Substitutions in a minibinder against an HxlR-family regulator

The target was an HxlR-family DNA-binding transcriptional regulator from Verrucomicrobiota, or possibly one domain of it.

Target sequence: MKRAVGEKEGAKGASGRRSPCPVACSLDLMGDRWTLLVVRDLMMGAERFKEITASPEGIPTNILSDRLGRLLESGVVVQVAAADGSRHPAYRLTEKGRELIPVLGAMRDWGLKWEEGTRVMAGREG

Starting binder sequence: PSRKEKQEMAKLAEDFYIAMRLKMLDILDALAKSGKISEEEAERLASEFRIILWAAYEKLVKAILQ

Modelled complex:
């Protein structure tokens, strides 16, 4: 028995979770200003580290490296072979990661409605 | 169309692009796993589809939001 999580109703859970609330647990993985933007870039077709760093928000490379590591560990992202034969890995969303697409869609819709001057983005790959 | 109508059309275009890209990846993965194409060919085709789909999506969204 390596963890106290599961049926045990421990006060914080074995992973150091603040609560069993699924929103809180999700935020422990993706509740910073960068993680969901990395997921956004992958769902829009970015596959390489450099493609993600090229996004207009300007994610620092040390942060991107850390966030990709967390996304790999959590099973949201996997590494795949690069189609162009590059030695650098490519990244794609797993089935688990694809389930974040409706979450990002809801955030987009909210932002378009309530945040002045926002728009659906194009031109990332162009 | 109004600004709100343009935003709604662009949202639909984005949703369609994402769905099509993922469906094409799933089809290519299934073909590779069944042995009908190699993994290398599947990745090459995935890259070509991504380029074509993105170009079409970009043109559509820019036209909507003009």
């Amino acid at each position: 028995m390596k963890r106290a999580v599961g049926e045990k109703e421990g006060a914080k859970g074995a992973s150091g979770r603040r609560s069993p609330c699924p929103v809180a647990c999700s935020l422990d993985l993706m509740g910073d200003r960068w993680t969901l933007l990395v997921v956004r870039d992958l769902m829009m077709g970015a596959e390489r580290f450099k493609e993600i760093t090229a996004s207009p928000e300007g994610i620092p490379t040390n942060i991107l490296s850390d966030r990709l590591g967390r996304l790999l560990e959590s099973g949201v992202v996997v590494q795949v072979a690069a189609a162009d034969g590059s030695r650098h890995p490519a990244y794609r969303l797993t089935e688990k990661g694809r389930e974040l697409i409706p979450v990002l869609g809801a955030m987009r819709d909210w932002g378009l409605k309530w945040e002045e001057g926002t728009r659906v983005m194009a031109g990332r790959e162009g | 169309p109004s600004r709100k109508e343009k935003q709604e059309m662009a949202k639909l275009a984005e949703d369609f692009y994402i769905a099509m890209r993922l469906k094409m990846l799933d089809i290519l993965d299934a073909l590779a796993k069944s042995g009908k194409i190699s993994e290398e060919e599947a990745e090459r085709l995935a890259s070509e589809f991504r380029i074509i789909l993105w170009a079409a999506y970009e043109k559509l969204v820019k036209a909507i939001l003009q």

Every structure and every effect on binding described here was predicted by computation, and none was measured.

The first variant placed glutamate at Lys11 in the binder's first helix and phenylalanine at Trp54 in its second. In short, binding was likely worse than in the reference, the best design so far and here the starting sequence. Lys11 had formed a salt bridge with the target's Asp109, whereas glutamate set a like charge beside it. Phenylalanine kept the contact with target Gly123 but lost Ala122. Charge repulsion was a plausible cause, although the substitutions were not separated.

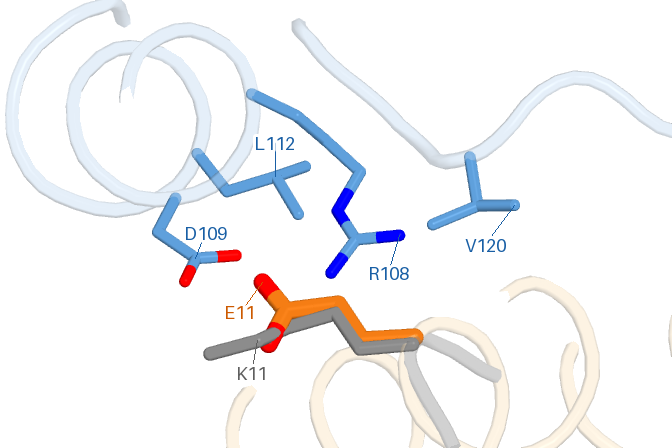
Glutamate in place of Lys11 near target Arg108, Asp109, Leu112 and Val120, with the old side chain gray, the new one orange and target residues blue. The close-ups each come from a single predicted structure, whose polar contacts are dashed; the discussion ignores those that don't recur across predictions.

A binder bearing lysine in place of Arg21, in the first helix, was predicted to engage the target far less tightly than the reference. Arginine had donated hydrogen bonds to the target backbone at Leu42 and Met43 and rested against Met44 and Gly45. The variant could not be placed reliably, which suggested that positive charge alone did not replace the branched guanidinium group.

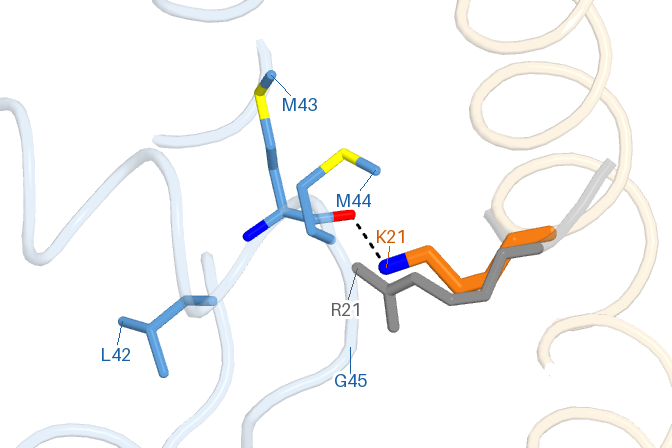
Lysine in place of Arg21, with target Leu42, Met43, Met44 and Gly45.

Lysine in place of the neighbouring Leu22 weakened the modelled interface. It retained leucine's contact with target Arg98 and also reached Ile101, but a positive charge beside arginine was probably unfavorable. Binder Arg21 also lost its hydrogen bond to target Leu42.

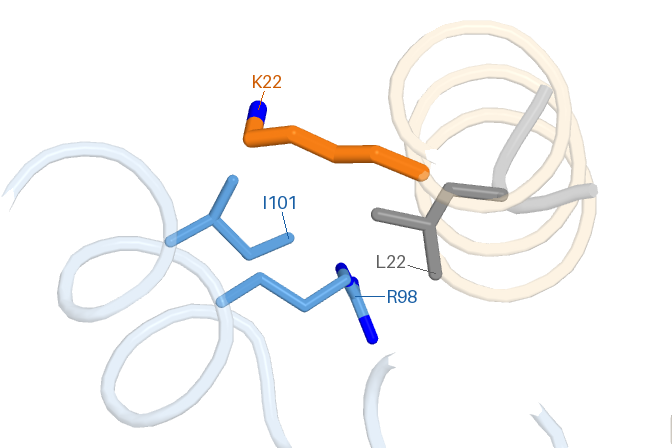
Lysine in place of Leu22, with target Arg98 and Ile101.

The binder was next altered by leucine in place of Arg21 and, in the second helix, tyrosine in place of Val61. Its predicted grip was greatly loosened, and no reliable arrangement emerged. Leucine could not supply arginine's hydrogen bonds, and tyrosine may have crowded the spot where valine had met target Ala122. Either could have been responsible.

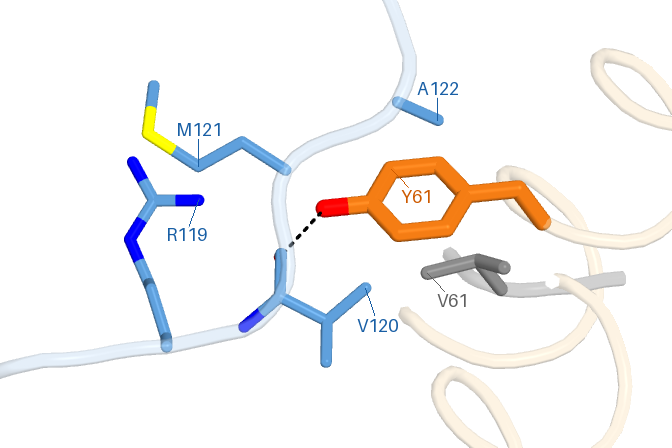
Tyrosine in place of Val61, with target Arg119, Val120, Met121 and Ala122.

For tyrosine in place of Leu22, the likely result was better binding, and this variant became the reference. The ring lay against both Arg98 and Ile101 of the target, while binder Trp54 gained contact with target Met44. Lysine had also reached Ile101, so the benefit probably came from covering this patch with a broad, uncharged side chain.

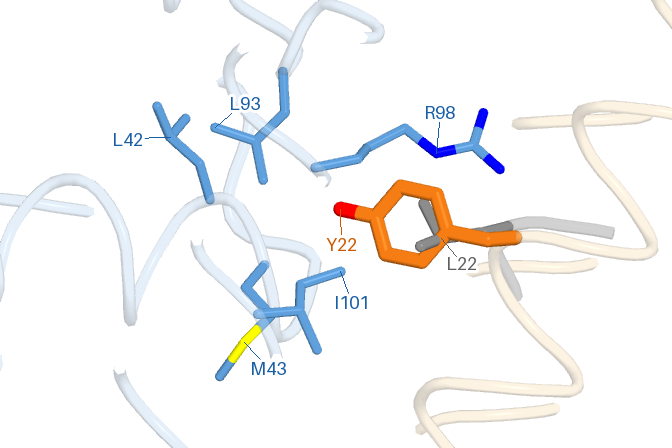
Tyrosine in place of Leu22, with target Leu42, Met43, Leu93, Arg98 and Ile101.

With tryptophan in place of Arg44, in the second helix, the binder was expected to hold the target about as tightly as before, and the reference was retained. Both side chains merely grazed the target's Ala83 loop, consistent with a peripheral position.

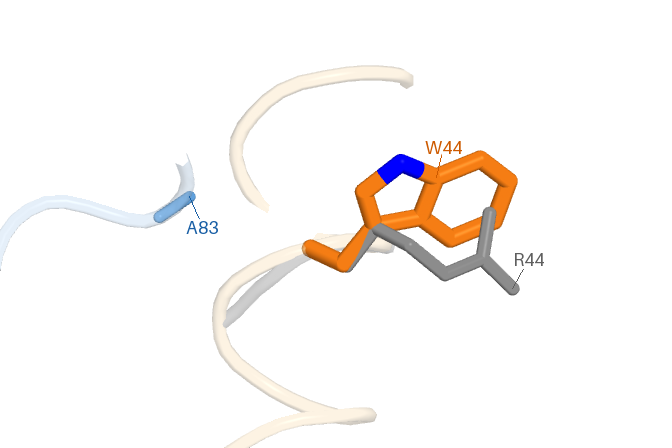
Tryptophan in place of Arg44, with target Ala83.

Glycine in place of Trp54 left the computed strength of the interface about the same and was not adopted. Contacts with target Met44 and Ala122 vanished with the ring. New contacts may have compensated, including a salt bridge from binder Arg21 to target Glu47 and packing of binder Lys62 against Ala122.

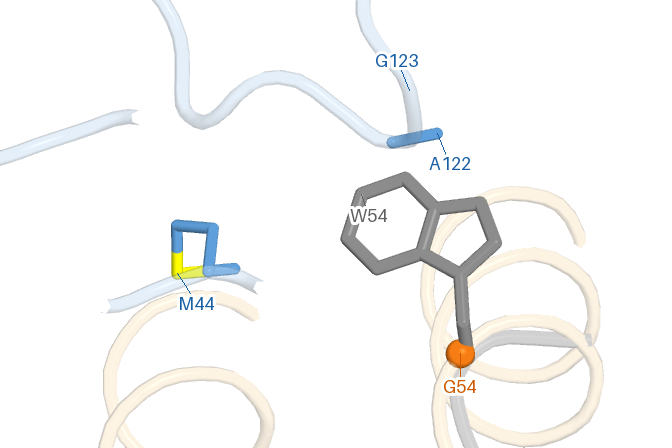
Glycine in place of Trp54, with target Met44, Ala122 and Gly123.

The first helix then received glutamate in place of Tyr22 and asparagine in place of Leu25. The predicted hold became far weaker, with no dependable binding geometry. The original residues had covered target Arg98 and Ile101, and Arg92, respectively. Smaller, more polar replacements presumably sacrificed that packing, although their separate effects were unknown.

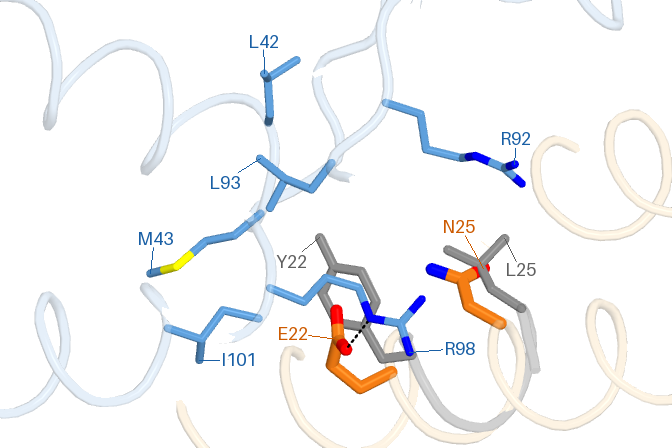
Glutamate in place of Tyr22 and asparagine in place of Leu25, with target Leu42, Met43, Arg92, Leu93, Arg98 and Ile101.

Tyrosine in place of Leu65, at the end of the second helix, gave likely better binding and was carried forward. Leucine had only brushed target Val120. Tyrosine packed against Arg119 and Val120 and hydrogen-bonded to the Val120 backbone, apparently securing the helix end to this target loop.

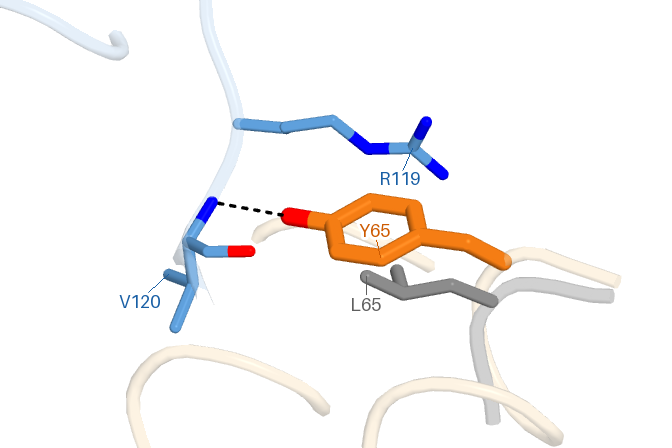
Tyrosine in place of Leu65, with target Arg119 and Val120.

A binder carrying glutamine in place of the new Tyr65 was predicted to bind less tightly than the reference. Glutamine preserved the hydrogen bond to target Val120 but lost the packing against that residue and Arg119. The comparison implied that the ring itself contributed.

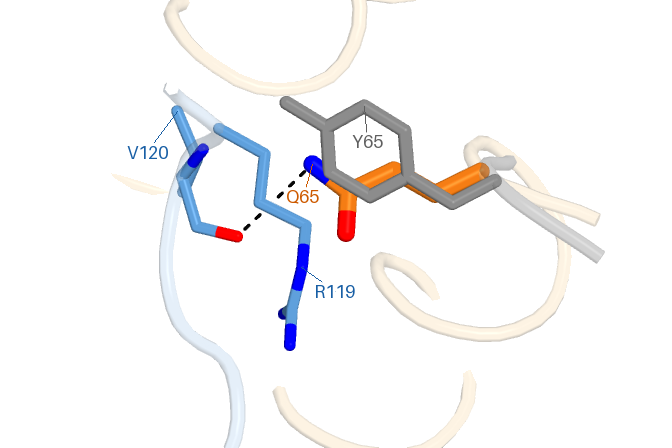
Glutamine in place of Tyr65, with target Arg119 and Val120.

In the model, glutamate in place of Arg50, in the second helix, severely weakened the interface. Arginine had paired with target Glu51, and had both packed against Gly45 and hydrogen-bonded to its backbone. Glutamate, with the opposite charge and no side-chain donor, scarcely reached Gly45. Binder Arg21 and Tyr22 also lost hydrogen bonds to target Met43, suggesting that the disturbance spread.

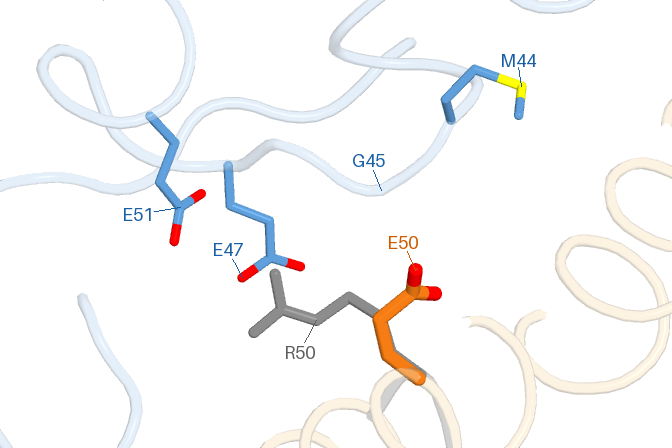
Glutamate in place of Arg50, with target Met44, Gly45, Glu47 and Glu51.

The next substitution was lysine in place of Leu25. The expected grip stayed about as it was, and so the reference stood. In this background leucine made only glancing contact with target Arg98, so there was probably little to lose. Lysine's proximity to the like-charged target Arg92 carried no evident net cost.

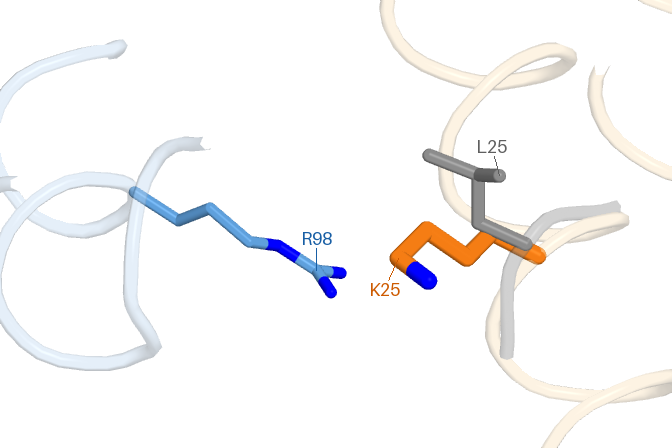
Lysine in place of Leu25, with target Arg98.

The verdict on glutamate in place of Val61 was that binding would likely be far worse. Glutamate still touched target Ala122 and even added a salt bridge to Arg119, but binder Tyr57 lost its hydrogen bond to the target's Met121 backbone. The ion pair may not have repaid the cost of bringing charge into a site suited to nonpolar packing.

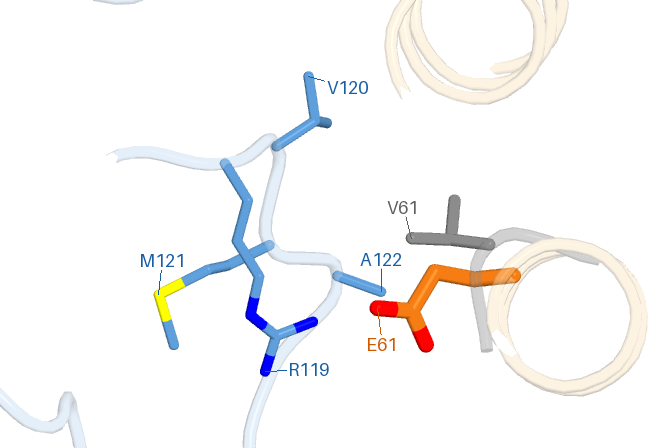
Glutamate in place of Val61, with target Arg119, Val120, Met121 and Ala122.

The variant with arginine in place of Trp54 engaged the target less tightly than the reference in the prediction. Packing against target Met44, Ala122 and Gly123 gave way to a like-charge approach to Arg124. Because glycine had been tolerated here, repulsion was a likelier explanation than loss of the ring.

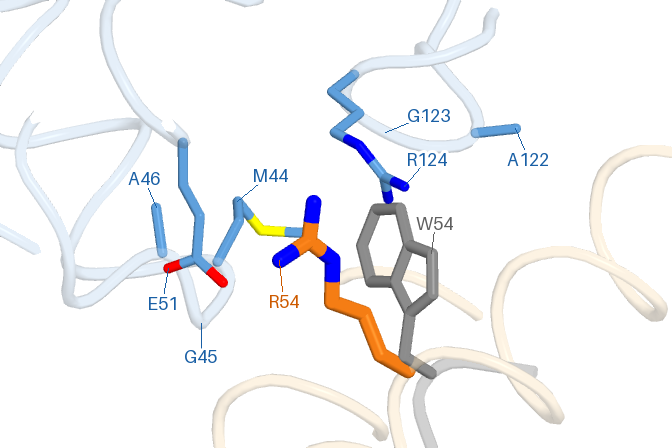
Arginine in place of Trp54, with target Met44, Gly45, Ala46, Glu51, Ala122, Gly123 and Arg124.

Aspartate in place of Glu14, in the first helix, sharply weakened the computed interface. The salt bridge to target Arg108 survived, but the shorter side chain no longer packed against Met44 and Val120. Glutamate's extra methylene group apparently allowed it to pair charges and cover nonpolar surface at once.

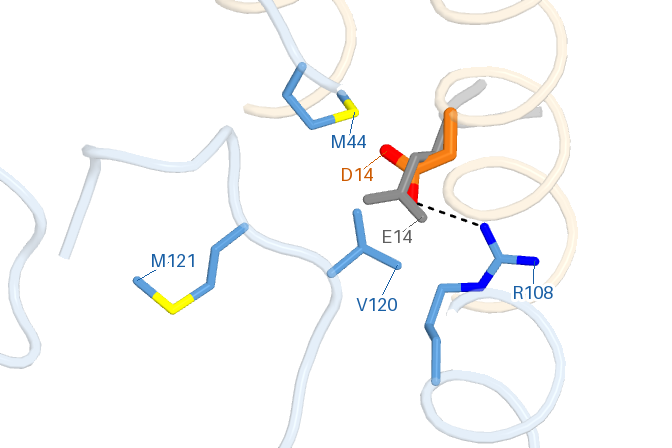
Aspartate in place of Glu14, with target Met44, Arg108, Val120 and Met121.

Another variant combined asparagine in place of Gln7, in the first helix, with isoleucine in place of Ala46, in the second. The predicted grip tightened, and both were carried into a new reference. Asparagine settled against target Leu112, which glutamine had only skimmed, while isoleucine lightly touched target Arg92, where alanine had made no steady contact. These modest changes did not clearly explain the gain, and neither substitution was tested alone.

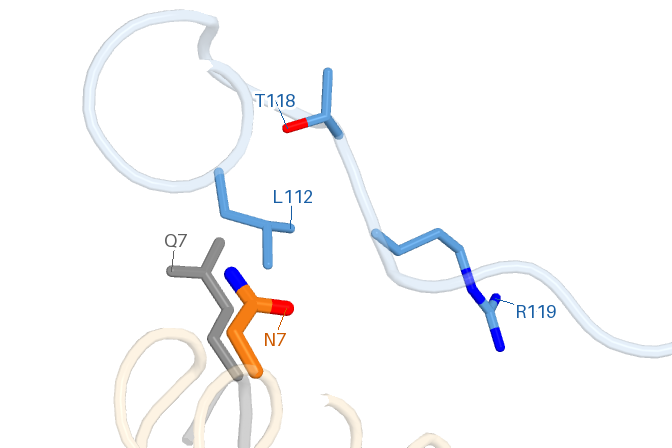
Asparagine in place of Gln7, with target Leu112, Thr118 and Arg119.

Alanine in place of Tyr17, in the first helix, meant likely worse binding. Tyrosine had lain against target Met44 and hydrogen-bonded to its backbone, and alanine did neither. New salt bridges from binder Arg21 and Arg50 to target Glu47 evidently did not make up the loss.

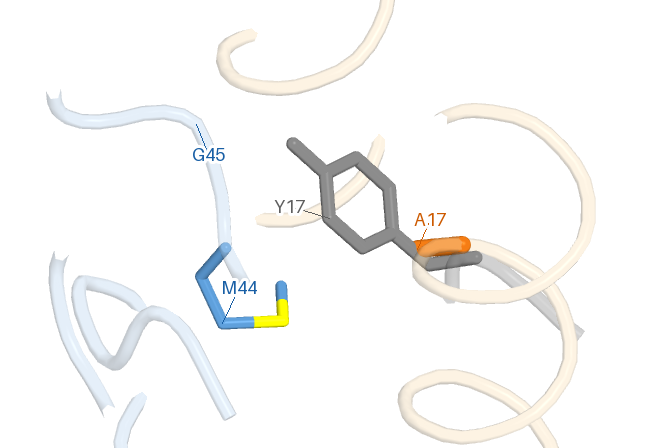
Alanine in place of Tyr17, with target Met44 and Gly45.

A binder bearing lysine in place of Arg21 and, in the second helix, glutamine in place of Glu58 was expected to bind less tightly than the reference. Arginine, which by now packed against target Gly45, gave way to a lysine that hydrogen-bonded to the Met43 backbone. Glutamine turned marginal contacts into hydrogen bonds with target Ala122 and Glu125. However, binder Tyr22 lost its bond to Met43, and binder Arg50 exchanged target Glu51 for Glu47, changes that may have outweighed these additions.

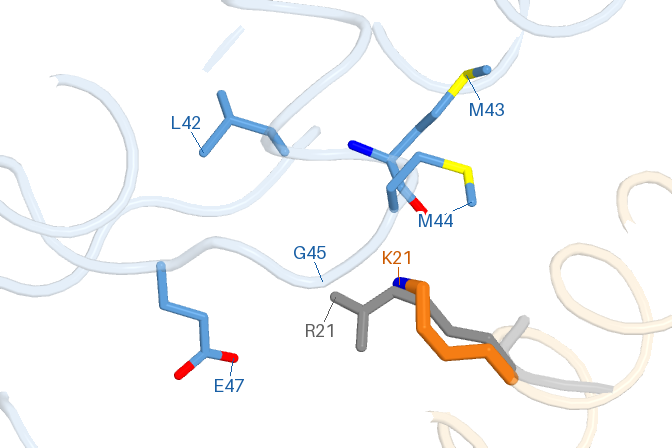
Lysine in place of Arg21, with target Leu42, Met43, Met44, Gly45 and Glu47.

Lysine in place of Arg21 alone also weakened the modelled interface, though less drastically than in the starting design. It made only faint contact with target Leu42, Met43 and Gly45. The same losses at binder Tyr22 and Arg50 recurred without the glutamine, suggesting that Arg21 helped to position its neighbours.

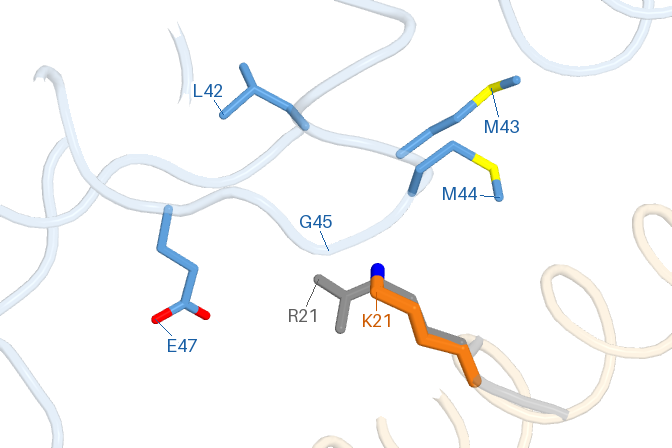
Lysine in place of Arg21 as a single substitution, with target Leu42, Met43, Met44, Gly45 and Glu47.

The best design overall therefore carried Asn7, Tyr22, Ile46 and Tyr65. It was predicted to bind far better than the starting design, and its interface was modelled with confidence.

Final binder sequence: PSRKEKNEMAKLAEDFYIAMRYKMLDILDALAKSGKISEEEAERLISEFRIILWAAYEKLVKAIYQ

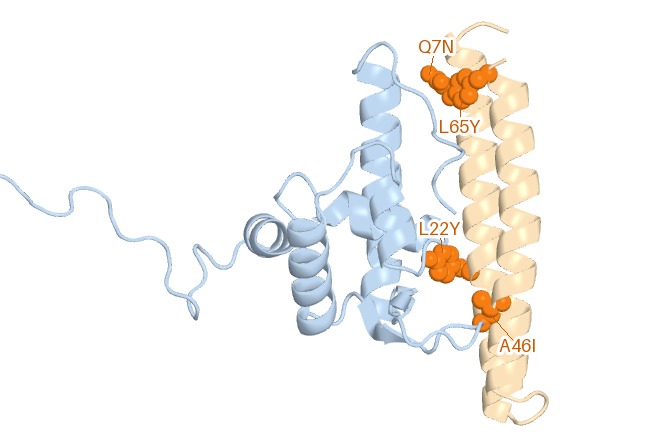
The final complex, with the target pale blue, the binder pale orange and side chains that differ from the start as orange spheres.

Taken together, the predictions favored a binder that gripped the target from Met43 to Gly45, using tyrosine at binder positions 17 and 22 and arginine at 21 and 50. Tyr22 also covered target Arg98 and Ile101, and Arg50 paired with Glu51. Position 14 needed the length of glutamate to combine its bridge to target Arg108 with packing, while lysine at 11 complemented target Asp109. Along the target loop from Arg119 to Ala122, the preferred binder residues were a compact, nonpolar valine at 61 and an aromatic ring at 65, supported by Tyr57, which was never varied. Asn7 and Ile46 were favored as a pair, and positions 25 and 44 tolerated the single substitutions tried. The predictions argued against positive charge at 22 or 54, negative charge at 50 or 61, and stripping the ring from 17 or 65. They also disfavored seemingly conservative exchanges at 14 and 21, where keeping the charge did not preserve the fit.